User: The target is a DUF1491 family protein from Alphaproteobacteria: MHDIQAKLLLSVQRALLGAVSSRLRAVTCRWEGVGITLRFVFDGEPADLDFEDAGIVAAEVAADFPAPWTVDEDIARLDYPDDLRPGALALWAFRRKESAMTGNPR

The starting antibody Fv, numbered sequentially along each chain, is: VH: EVQLVQSGAEVKKPGESLKISCKGSGYTLSSDWIGWVRQMPGKGLEWMGDINLNNSKTYYSEKFKVQVTISADKSISTAYLQWSSLKASDTAMYYCARRAEDNNQRFEYWGQGTLVTVSS VL: DIVMTQTPLSLSVTPGQPASISCRSSQSLRDFNGTNFLHWYLQKPGQSPQLLIYEGSKRAEGVPDRFSGSGSGTDFTLKISRVEAEDVGVYYCMQGFQRPLTFGQGTKVEIK

Modelled complex:
């Protein structure tokens, strides 16, 4: 039995090693056809490095899937404490630990 | 209300450059893919490529990859289709289209089209 | 590239009669979720294309229920139960399964 969901989640989670900044609140993903979407949600305006890191993660995930699969990153801003769920894709690969004691406003 | 408004019709000569535009309004842009579709006179629809307005990631049909450049300006919600040197065979209607929010590869909203005429 | 083949390429229909258009793909359009990435568009004379049916069988918003889609995998059918004058135009199937996105040749529907 081929489990595309487990393959995708393991690929994304491995690709995120060393690529999670303190501003990254969540990474969710899905597939449609042979297109994979990775959604990165940041606390505050994403910097150039955040776009670069997301691109590297997407490239590493793409390396685990044969042609003609594609992997596209989608980068969004949603500041803590706004609710992550309305914009989340079906599969959760990363969720930042968020609490009032650790997420103090600036 | 989602709208895609394209730049006006163009009459050009072979060898001239051209950049046409597709401006979106009435929606959020966080995950917005705009596709370009060519329709030659009396012919069917051909997908040319698409671009993500958020990060400018671009995919091309192999047929069009060296013929055109697709680009975007996120600050004004605009995608572009550009030729460096037009040929008479580029005479066609060019549509932009936005994919549905819940499907990254079907087109729910279409621009009105830009007629490009290239003749001596 | 996925090749999309429509038949017939032209269809002349008496008003009020049914019409049926076939679309065949060179490979399955059904993804690992079981969704069929086949979409139908109508281009009325002088207009932009508009979405009619998506994912093989789902009607787009505002599309009358006389339009229905069926099929799975590689073989898909668009049916119009009772053709009206406003239904004239060219019908295209399109696959959204993978890039490059590809269209069928189109089926021109006319009233006789």

Reply: All structures and binding effects here are computed, and none has been measured.

User: Heavy Ser30 grazes target Asp74 and Ile75, and heavy Asn55 hydrogen-bonds to target Glu73's backbone. Are serine 30 to asparagine and asparagine 55 to tyrosine likely to make the binder stickier?

Reply: No, likely far less sticky, with no reliable placement on the target. Tyrosine may be too bulky for this polar contact.

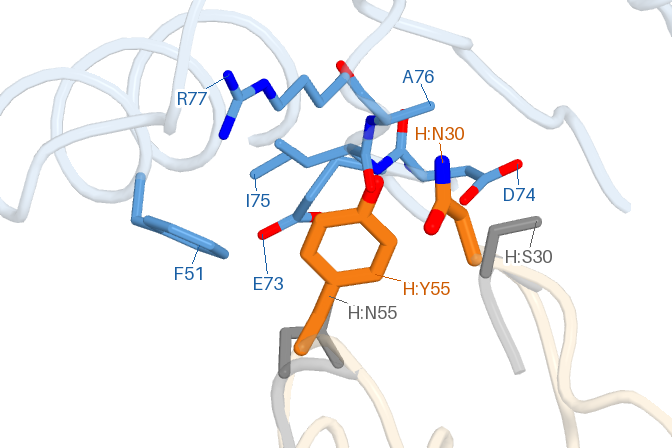
Heavy asparagine 55 to tyrosine and serine 30 to asparagine (old gray, new orange) are overlaid on the template's pose near target Glu73 and Ile75 (blue). Here and below, any dashes link polar atoms that lie close in one sampled model; only those that persist from model to model count as bonds in the text.

User: Light Phe32 rests against target Ile4, Trp31 and Trp69, and light Phe37 against target Glu32 and Gly33. How do phenylalanine 32 to aspartate and phenylalanine 37 to leucine alter the interaction?

Reply: The predicted interaction is enhanced, making this mutant the template. Of those contacts, only Trp69 is lost. Heavy Asn52 and Asn55 gain hydrogen bonds to target Glu73, and heavy Tyr59 to target Val71, while heavy Lys57 and Tyr59 release target Asp72. Smaller side chains may let the antibody settle differently.

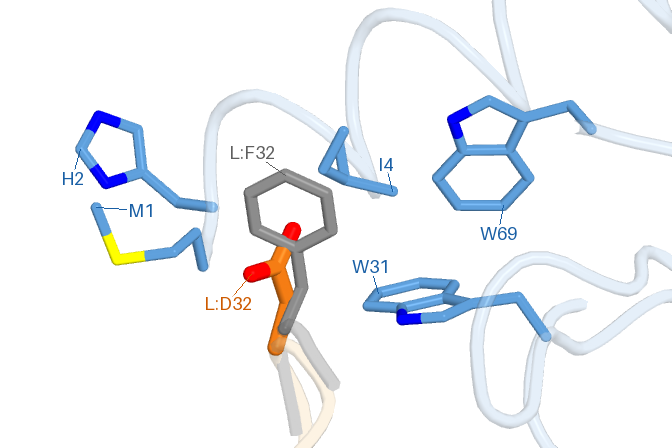
Light phenylalanine 32 to aspartate appears beside target Ile4, Trp31 and Trp69.

User: Heavy Leu29 brushes target Arg39, while light Asn33 lies against target Trp31 and hydrogen-bonds to its backbone. What is expected from leucine 29 to phenylalanine with asparagine 33 to glutamine?

Reply: They are expected to diminish binding greatly. No dependable complex emerges; the longer glutamine may overshoot the backbone bond.

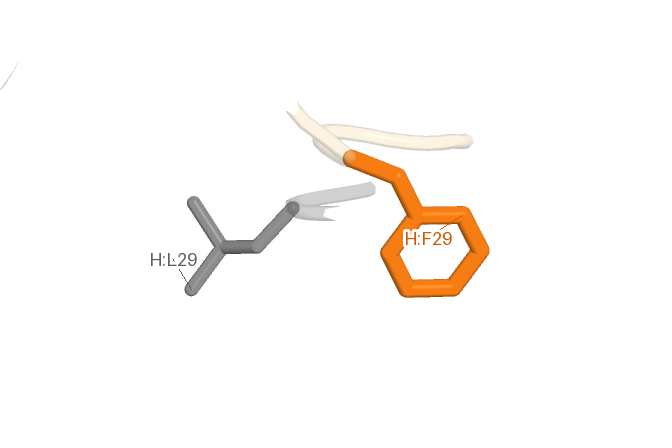
Heavy leucine 29 to phenylalanine is overlaid on the template's pose, with no target residue close enough to draw.

User: Light Asp32 touches target Ile4 and Trp31, beside light Asn33's backbone bond. Do aspartate 32 to tyrosine and asparagine 33 to leucine weaken binding?

Reply: Yes, predicted binding is weaker. Tyrosine adds contact with target Trp69, but leucine meets target Trp31 without hydrogen bonding, and light Leu37 leaves target Gly33. Extra packing apparently cannot repay those losses.

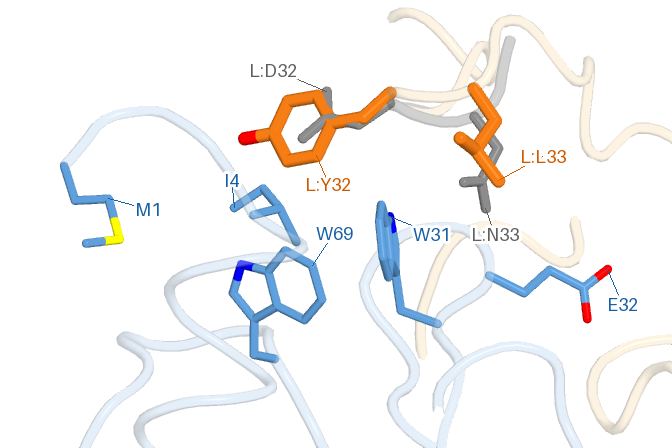
Light aspartate 32 to tyrosine and asparagine 33 to leucine appear with target Ile4, Trp31 and Trp69.

User: Light Asp31 hydrogen-bonds to target Gly33's backbone, and light Gln98 touches target Pro68. Would aspartate 31 to phenylalanine with glutamine 98 to isoleucine outcompete the template?

Reply: No, it is predicted to lose badly. Its placement is uncertain, perhaps because phenylalanine cannot supply that bond.

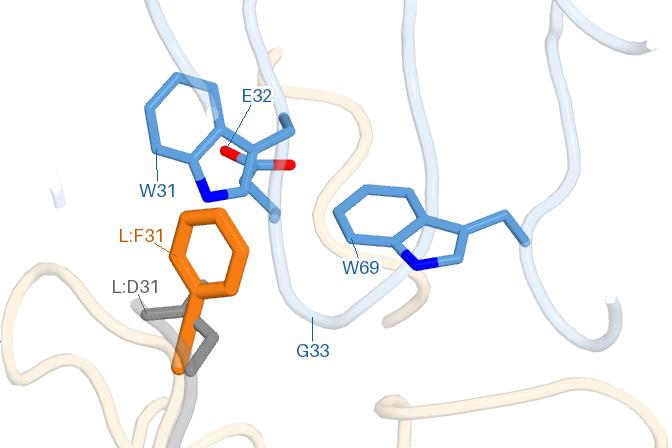
Light aspartate 31 to phenylalanine is overlaid on the template's pose near target Gly33.

User: Heavy Ser31 skims target Asp74, and light Asp31 holds target Gly33. Is heavy serine 31 to asparagine with light aspartate 31 to proline likely stickier?

Reply: No, likely much less sticky, without a convincing bound arrangement. Proline lacks aspartate's carboxylate and may bend the loop.

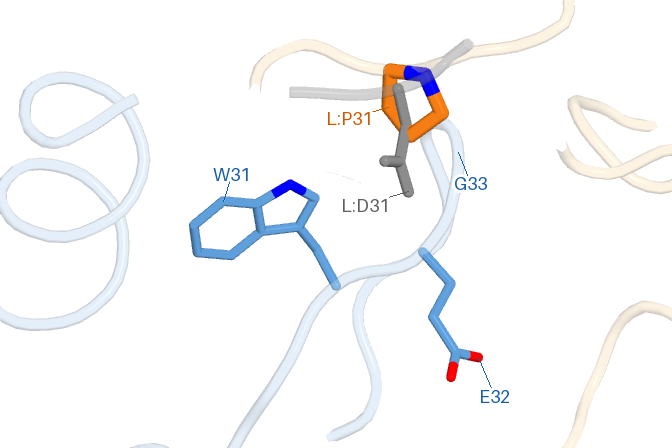
Light aspartate 31 to proline is overlaid on the template's pose near target Glu32 and Gly33.

User: Light Phe97 covers target Gly33 and Val34, pairing backbones with the valine. How does phenylalanine 97 to leucine alter the interaction, alongside light aspartate 31 to tyrosine at the Gly33 bond?

Reply: The predicted interaction is sharply diminished, and its geometry unresolved. Both substitutions may loosen the same target loop.

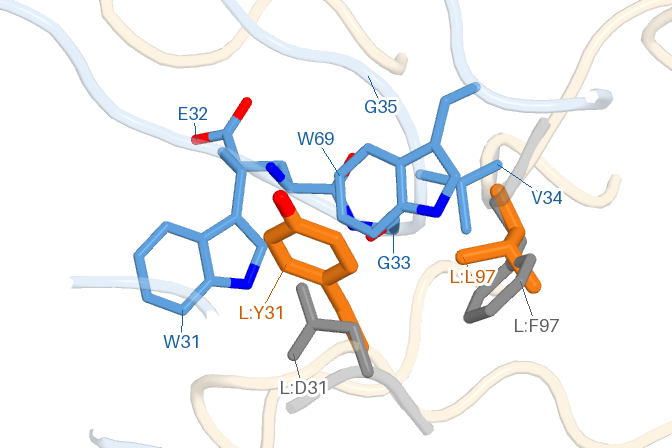
Light aspartate 31 to tyrosine and phenylalanine 97 to leucine are overlaid on the template's pose around target Gly33 and Val34.

User: Light Asp32 meets target Ile4 and Trp31; light Arg99 hydrogen-bonds to target Thr70 and salt-bridges target Asp72. What should aspartate 32 to leucine with arginine 99 to tyrosine do?

Reply: They are expected to diminish binding severely. The contacts are uncertain, but losing the positive charge facing Asp72 is a plausible cause.

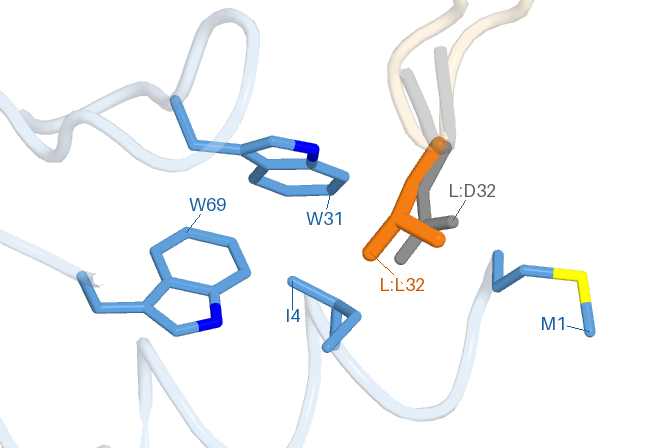
Light aspartate 32 to leucine is overlaid on the template's pose near target Ile4 and Trp31.

User: Heavy Asn104 leans on target Glu32, and light Asp32 on target Ile4 and Trp31. Do asparagine 104 to aspartate and aspartate 32 to glutamate weaken binding?

Reply: Yes, it is predicted to be far weaker, with no settled orientation. Target Glu32 may repel the new charge at heavy 104.

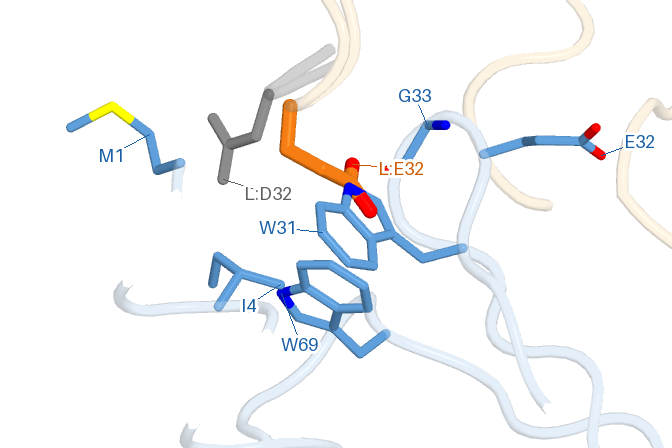
Light aspartate 32 to glutamate is overlaid on the template's pose near target Ile4 and Trp31.

User: Light Asp32 contacts target Ile4 and Trp31, and light Phe97 target Gly33 and Val34. Would aspartate 32 to glycine with phenylalanine 97 to tryptophan outcompete the template?

Reply: No, it is predicted to lose heavily and cannot be placed reliably. Glycine may slacken its loop, or tryptophan may crowd the target.

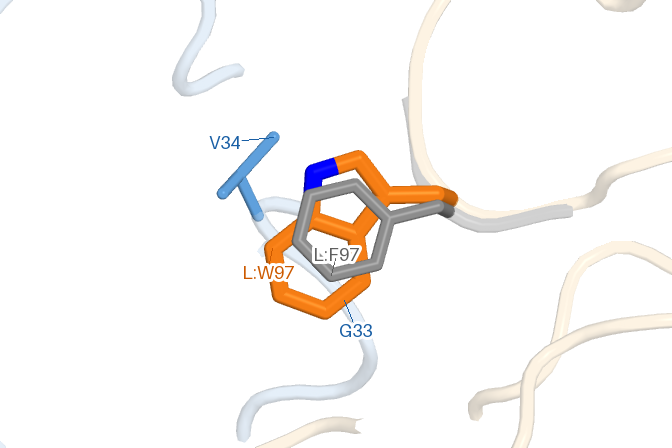
Light phenylalanine 97 to tryptophan is overlaid on the template's pose near target Gly33 and Val34.

User: Heavy Asn54 just reaches target Phe51 and Ile75, and heavy Asn103 grazes target Glu32 and Thr37. Is asparagine 54 to glutamine with asparagine 103 to serine likely stickier?

Reply: Yes, likely stickier, and it becomes the template. Glutamine's extra length appears to let it pack against both neighbors and hydrogen-bond to Ile75's backbone, while serine hydrogen-bonds to Glu32. Either could explain the gain. Target Asp72 regains its bond to heavy Tyr59 but loses a salt bridge with heavy Arg99.

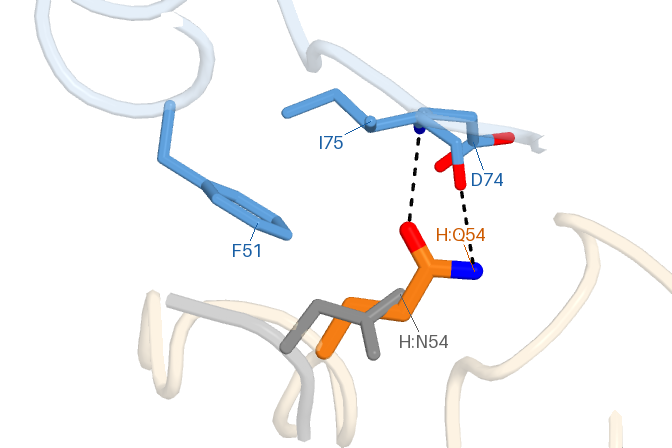
Heavy asparagine 54 to glutamine appears beside target Phe51 and Ile75.

User: Heavy Asn104 now hydrogen-bonds to target Thr37 and, through its own backbone, target Glu32; heavy Glu108 has no lasting target contact. How do asparagine 104 to proline and glutamate 108 to aspartate alter the interaction?

Reply: The modeled interaction is greatly diminished. The antibody shifts, losing contacts with target Arg30, Trp31 and Asp72. Proline lands on target Tyr80, while heavy Asp108 stays unengaged. Proline's missing backbone hydrogen may undo the Glu32 anchor.

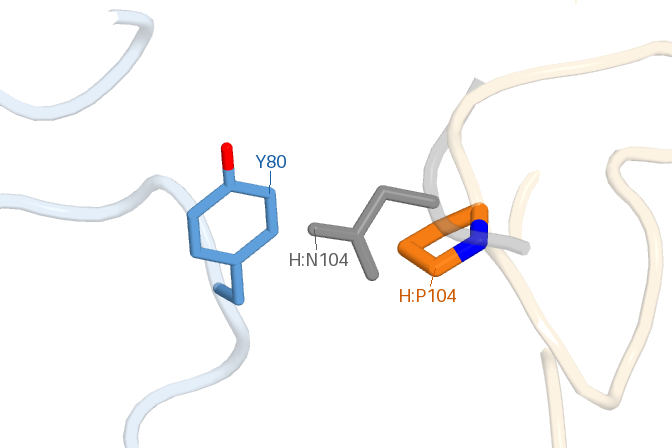
Heavy asparagine 104 to proline appears near target Tyr80, with the template overlaid on the new pose.

User: Heavy Ser30 brushes target Arg39 and Asp74 through Ala76, and heavy Asn104 bonds to target Glu32 and Thr37. What is expected from serine 30 to threonine with asparagine 104 to serine?

Reply: Binding is expected to fall steeply. There is no trustworthy structure to explain why such modest substitutions cost so much.

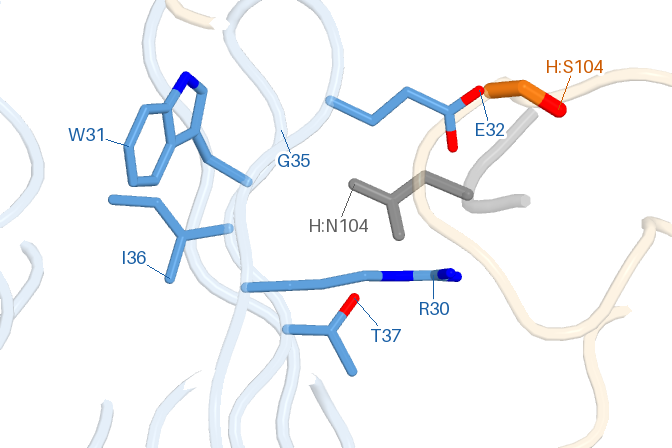
Heavy asparagine 104 to serine is overlaid on the template's pose near target Glu32 and Thr37.

User: Heavy Lys57 bonds to target Val71's backbone and salt-bridges target Asp72 and Glu73; light Gln98 touches target Pro68. Do lysine 57 to phenylalanine and glutamine 98 to asparagine weaken binding?

Reply: Yes, predicted binding is much weaker, with no clear docking position. Losing lysine's charge against this acidic strand probably contributes.

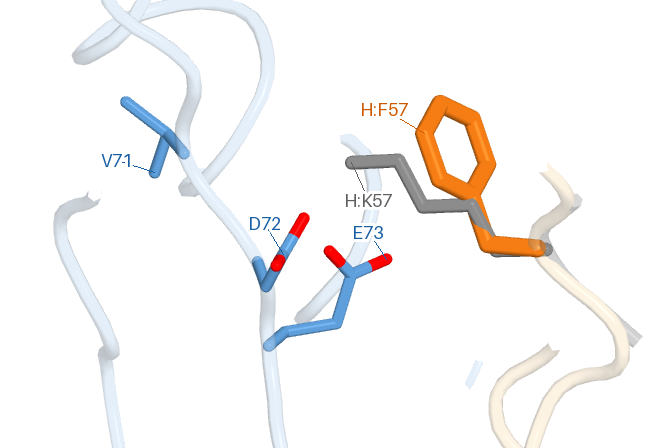
Heavy lysine 57 to phenylalanine is overlaid on the template's pose near target Val71, Asp72 and Glu73.

User: Light Glu55 sits near the like-charged target Glu32, while heavy Lys57 holds that acidic strand. Would glutamate 55 to threonine with lysine 57 to asparagine outcompete the template?

Reply: No, it is predicted to lose by far, with its contacts undetermined. Any relief from repulsion seems outweighed by the missing salt bridges.

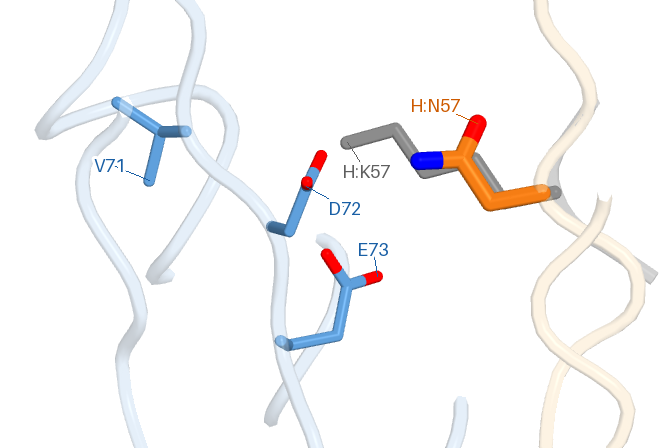
Heavy lysine 57 to asparagine is overlaid on the template's pose near target Asp72 and Glu73.

User: Heavy Asn104 bonds to target Glu32 and Thr37, and heavy Gln105 skims that glutamate. Is asparagine 104 to isoleucine with glutamine 105 to threonine likely stickier?

Reply: Yes, likely stickier, and this becomes the template. Isoleucine keeps the backbone bond and nestles against target Glu32 and Gly35, while threonine also packs against Glu32. Target Asp72 trades heavy Tyr59's hydrogen bond for heavy Arg99's salt bridge. The pair's closer packing may outweigh the lost Thr37 bond.

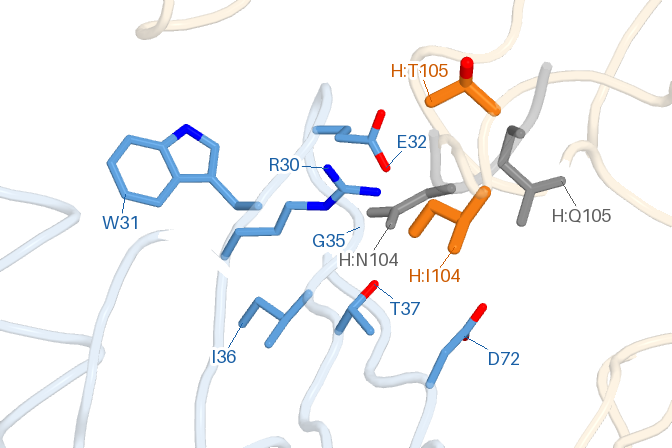
Heavy asparagine 104 to isoleucine and glutamine 105 to threonine appear with target Glu32 and Gly35.

User: Heavy Arg99 salt-bridges target Asp72, and light Asp31 bonds to target Gly33. How do arginine 99 to histidine and aspartate 31 to leucine alter the interaction?

Reply: The predicted interaction is strongly diminished. Histidine makes no stable contact, and leucine scarcely reaches Gly33. Heavy Lys57 and Tyr59 turn to target Asp72, while bonds to target Val71 and Glu73 are lost. This rearrangement apparently cannot replace the polar anchors.

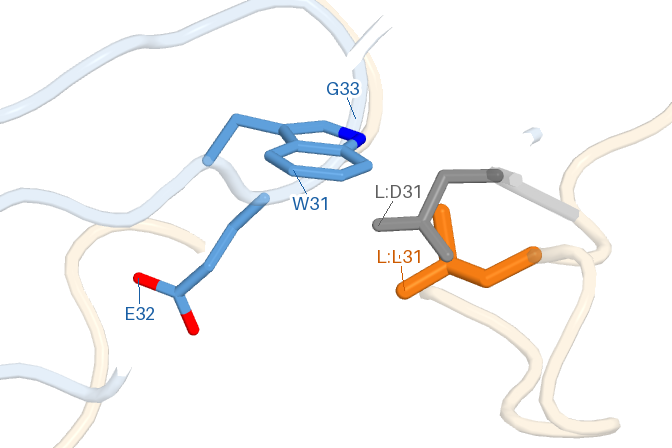
Light aspartate 31 to leucine appears beside target Trp31, Glu32 and Gly33.

User: Heavy Lys57 engages target Val71 and Glu73, and light Arg99 target Thr70 and Asp72. What is expected from lysine 57 to asparagine with arginine 99 to histidine?

Reply: They are expected to diminish binding drastically. No credible complex forms, possibly because the acidic strand loses positive partners.

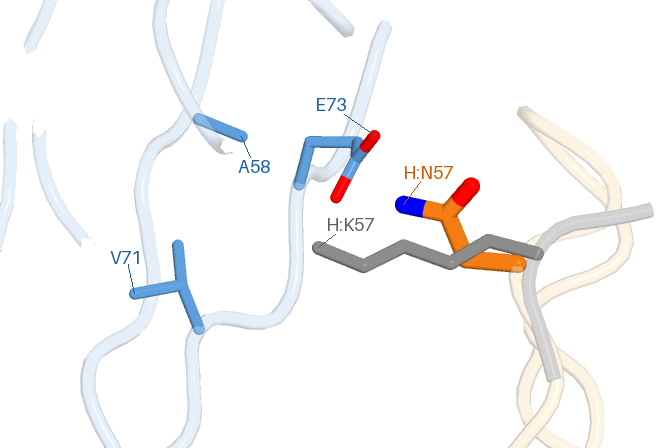
Heavy lysine 57 to asparagine is overlaid on the template's pose near target Ala58, Val71 and Glu73.

User: Which design comes out best?

Reply: It combines light Asp32 and Leu37 with heavy Gln54, Ser103, Ile104 and Thr105, and is predicted to bind far better than the start: VH: EVQLVQSGAEVKKPGESLKISCKGSGYTLSSDWIGWVRQMPGKGLEWMGDINLQNSKTYYSEKFKVQVTISADKSISTAYLQWSSLKASDTAMYYCARRAEDSITRFEYWGQGTLVTVSS VL: DIVMTQTPLSLSVTPGQPASISCRSSQSLRDDNGTNLLHWYLQKPGQSPQLLIYEGSKRAEGVPDRFSGSGSGTDFTLKISRVEAEDVGVYYCMQGFQRPLTFGQGTKVEIK

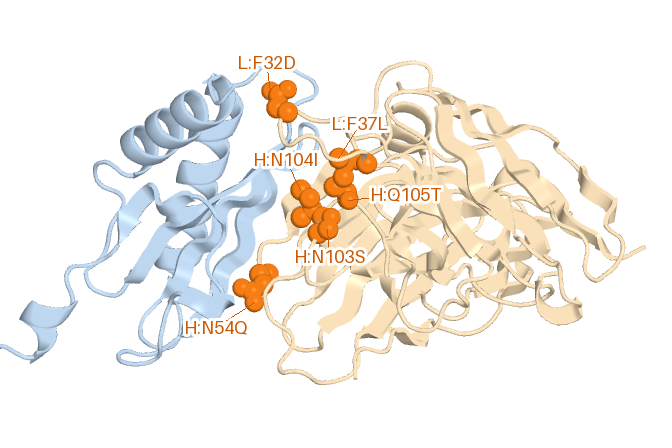
The final complex shows the target in pale blue, the binder in pale orange and the substituted side chains as orange spheres.

User: What does this target want from a binder?

Reply: The predictions favor positive charges facing target Asp72 and Glu73, from heavy Lys57 and Arg99 of both chains. Heavy Trp33 adds packing there, and heavy Asn52, Asn55 and Tyr59 add hydrogen bonds along the strand.

Around target Trp31 through Gly35, they favor light Asp31 and Asn33 bonding to the backbone, aromatic light Phe97, and the compact light Asp32 and Leu37. Small polar heavy Ser103 and branched heavy Ile104 and Thr105 suit target Glu32, while heavy Gln54 has the reach for target Phe51.

Because substitutions come in pairs, individual credit remains an inference. Still, the predictions disfavor removing those positive charges, hydrophobic replacements at light 31, and proline or negative charge at heavy 104.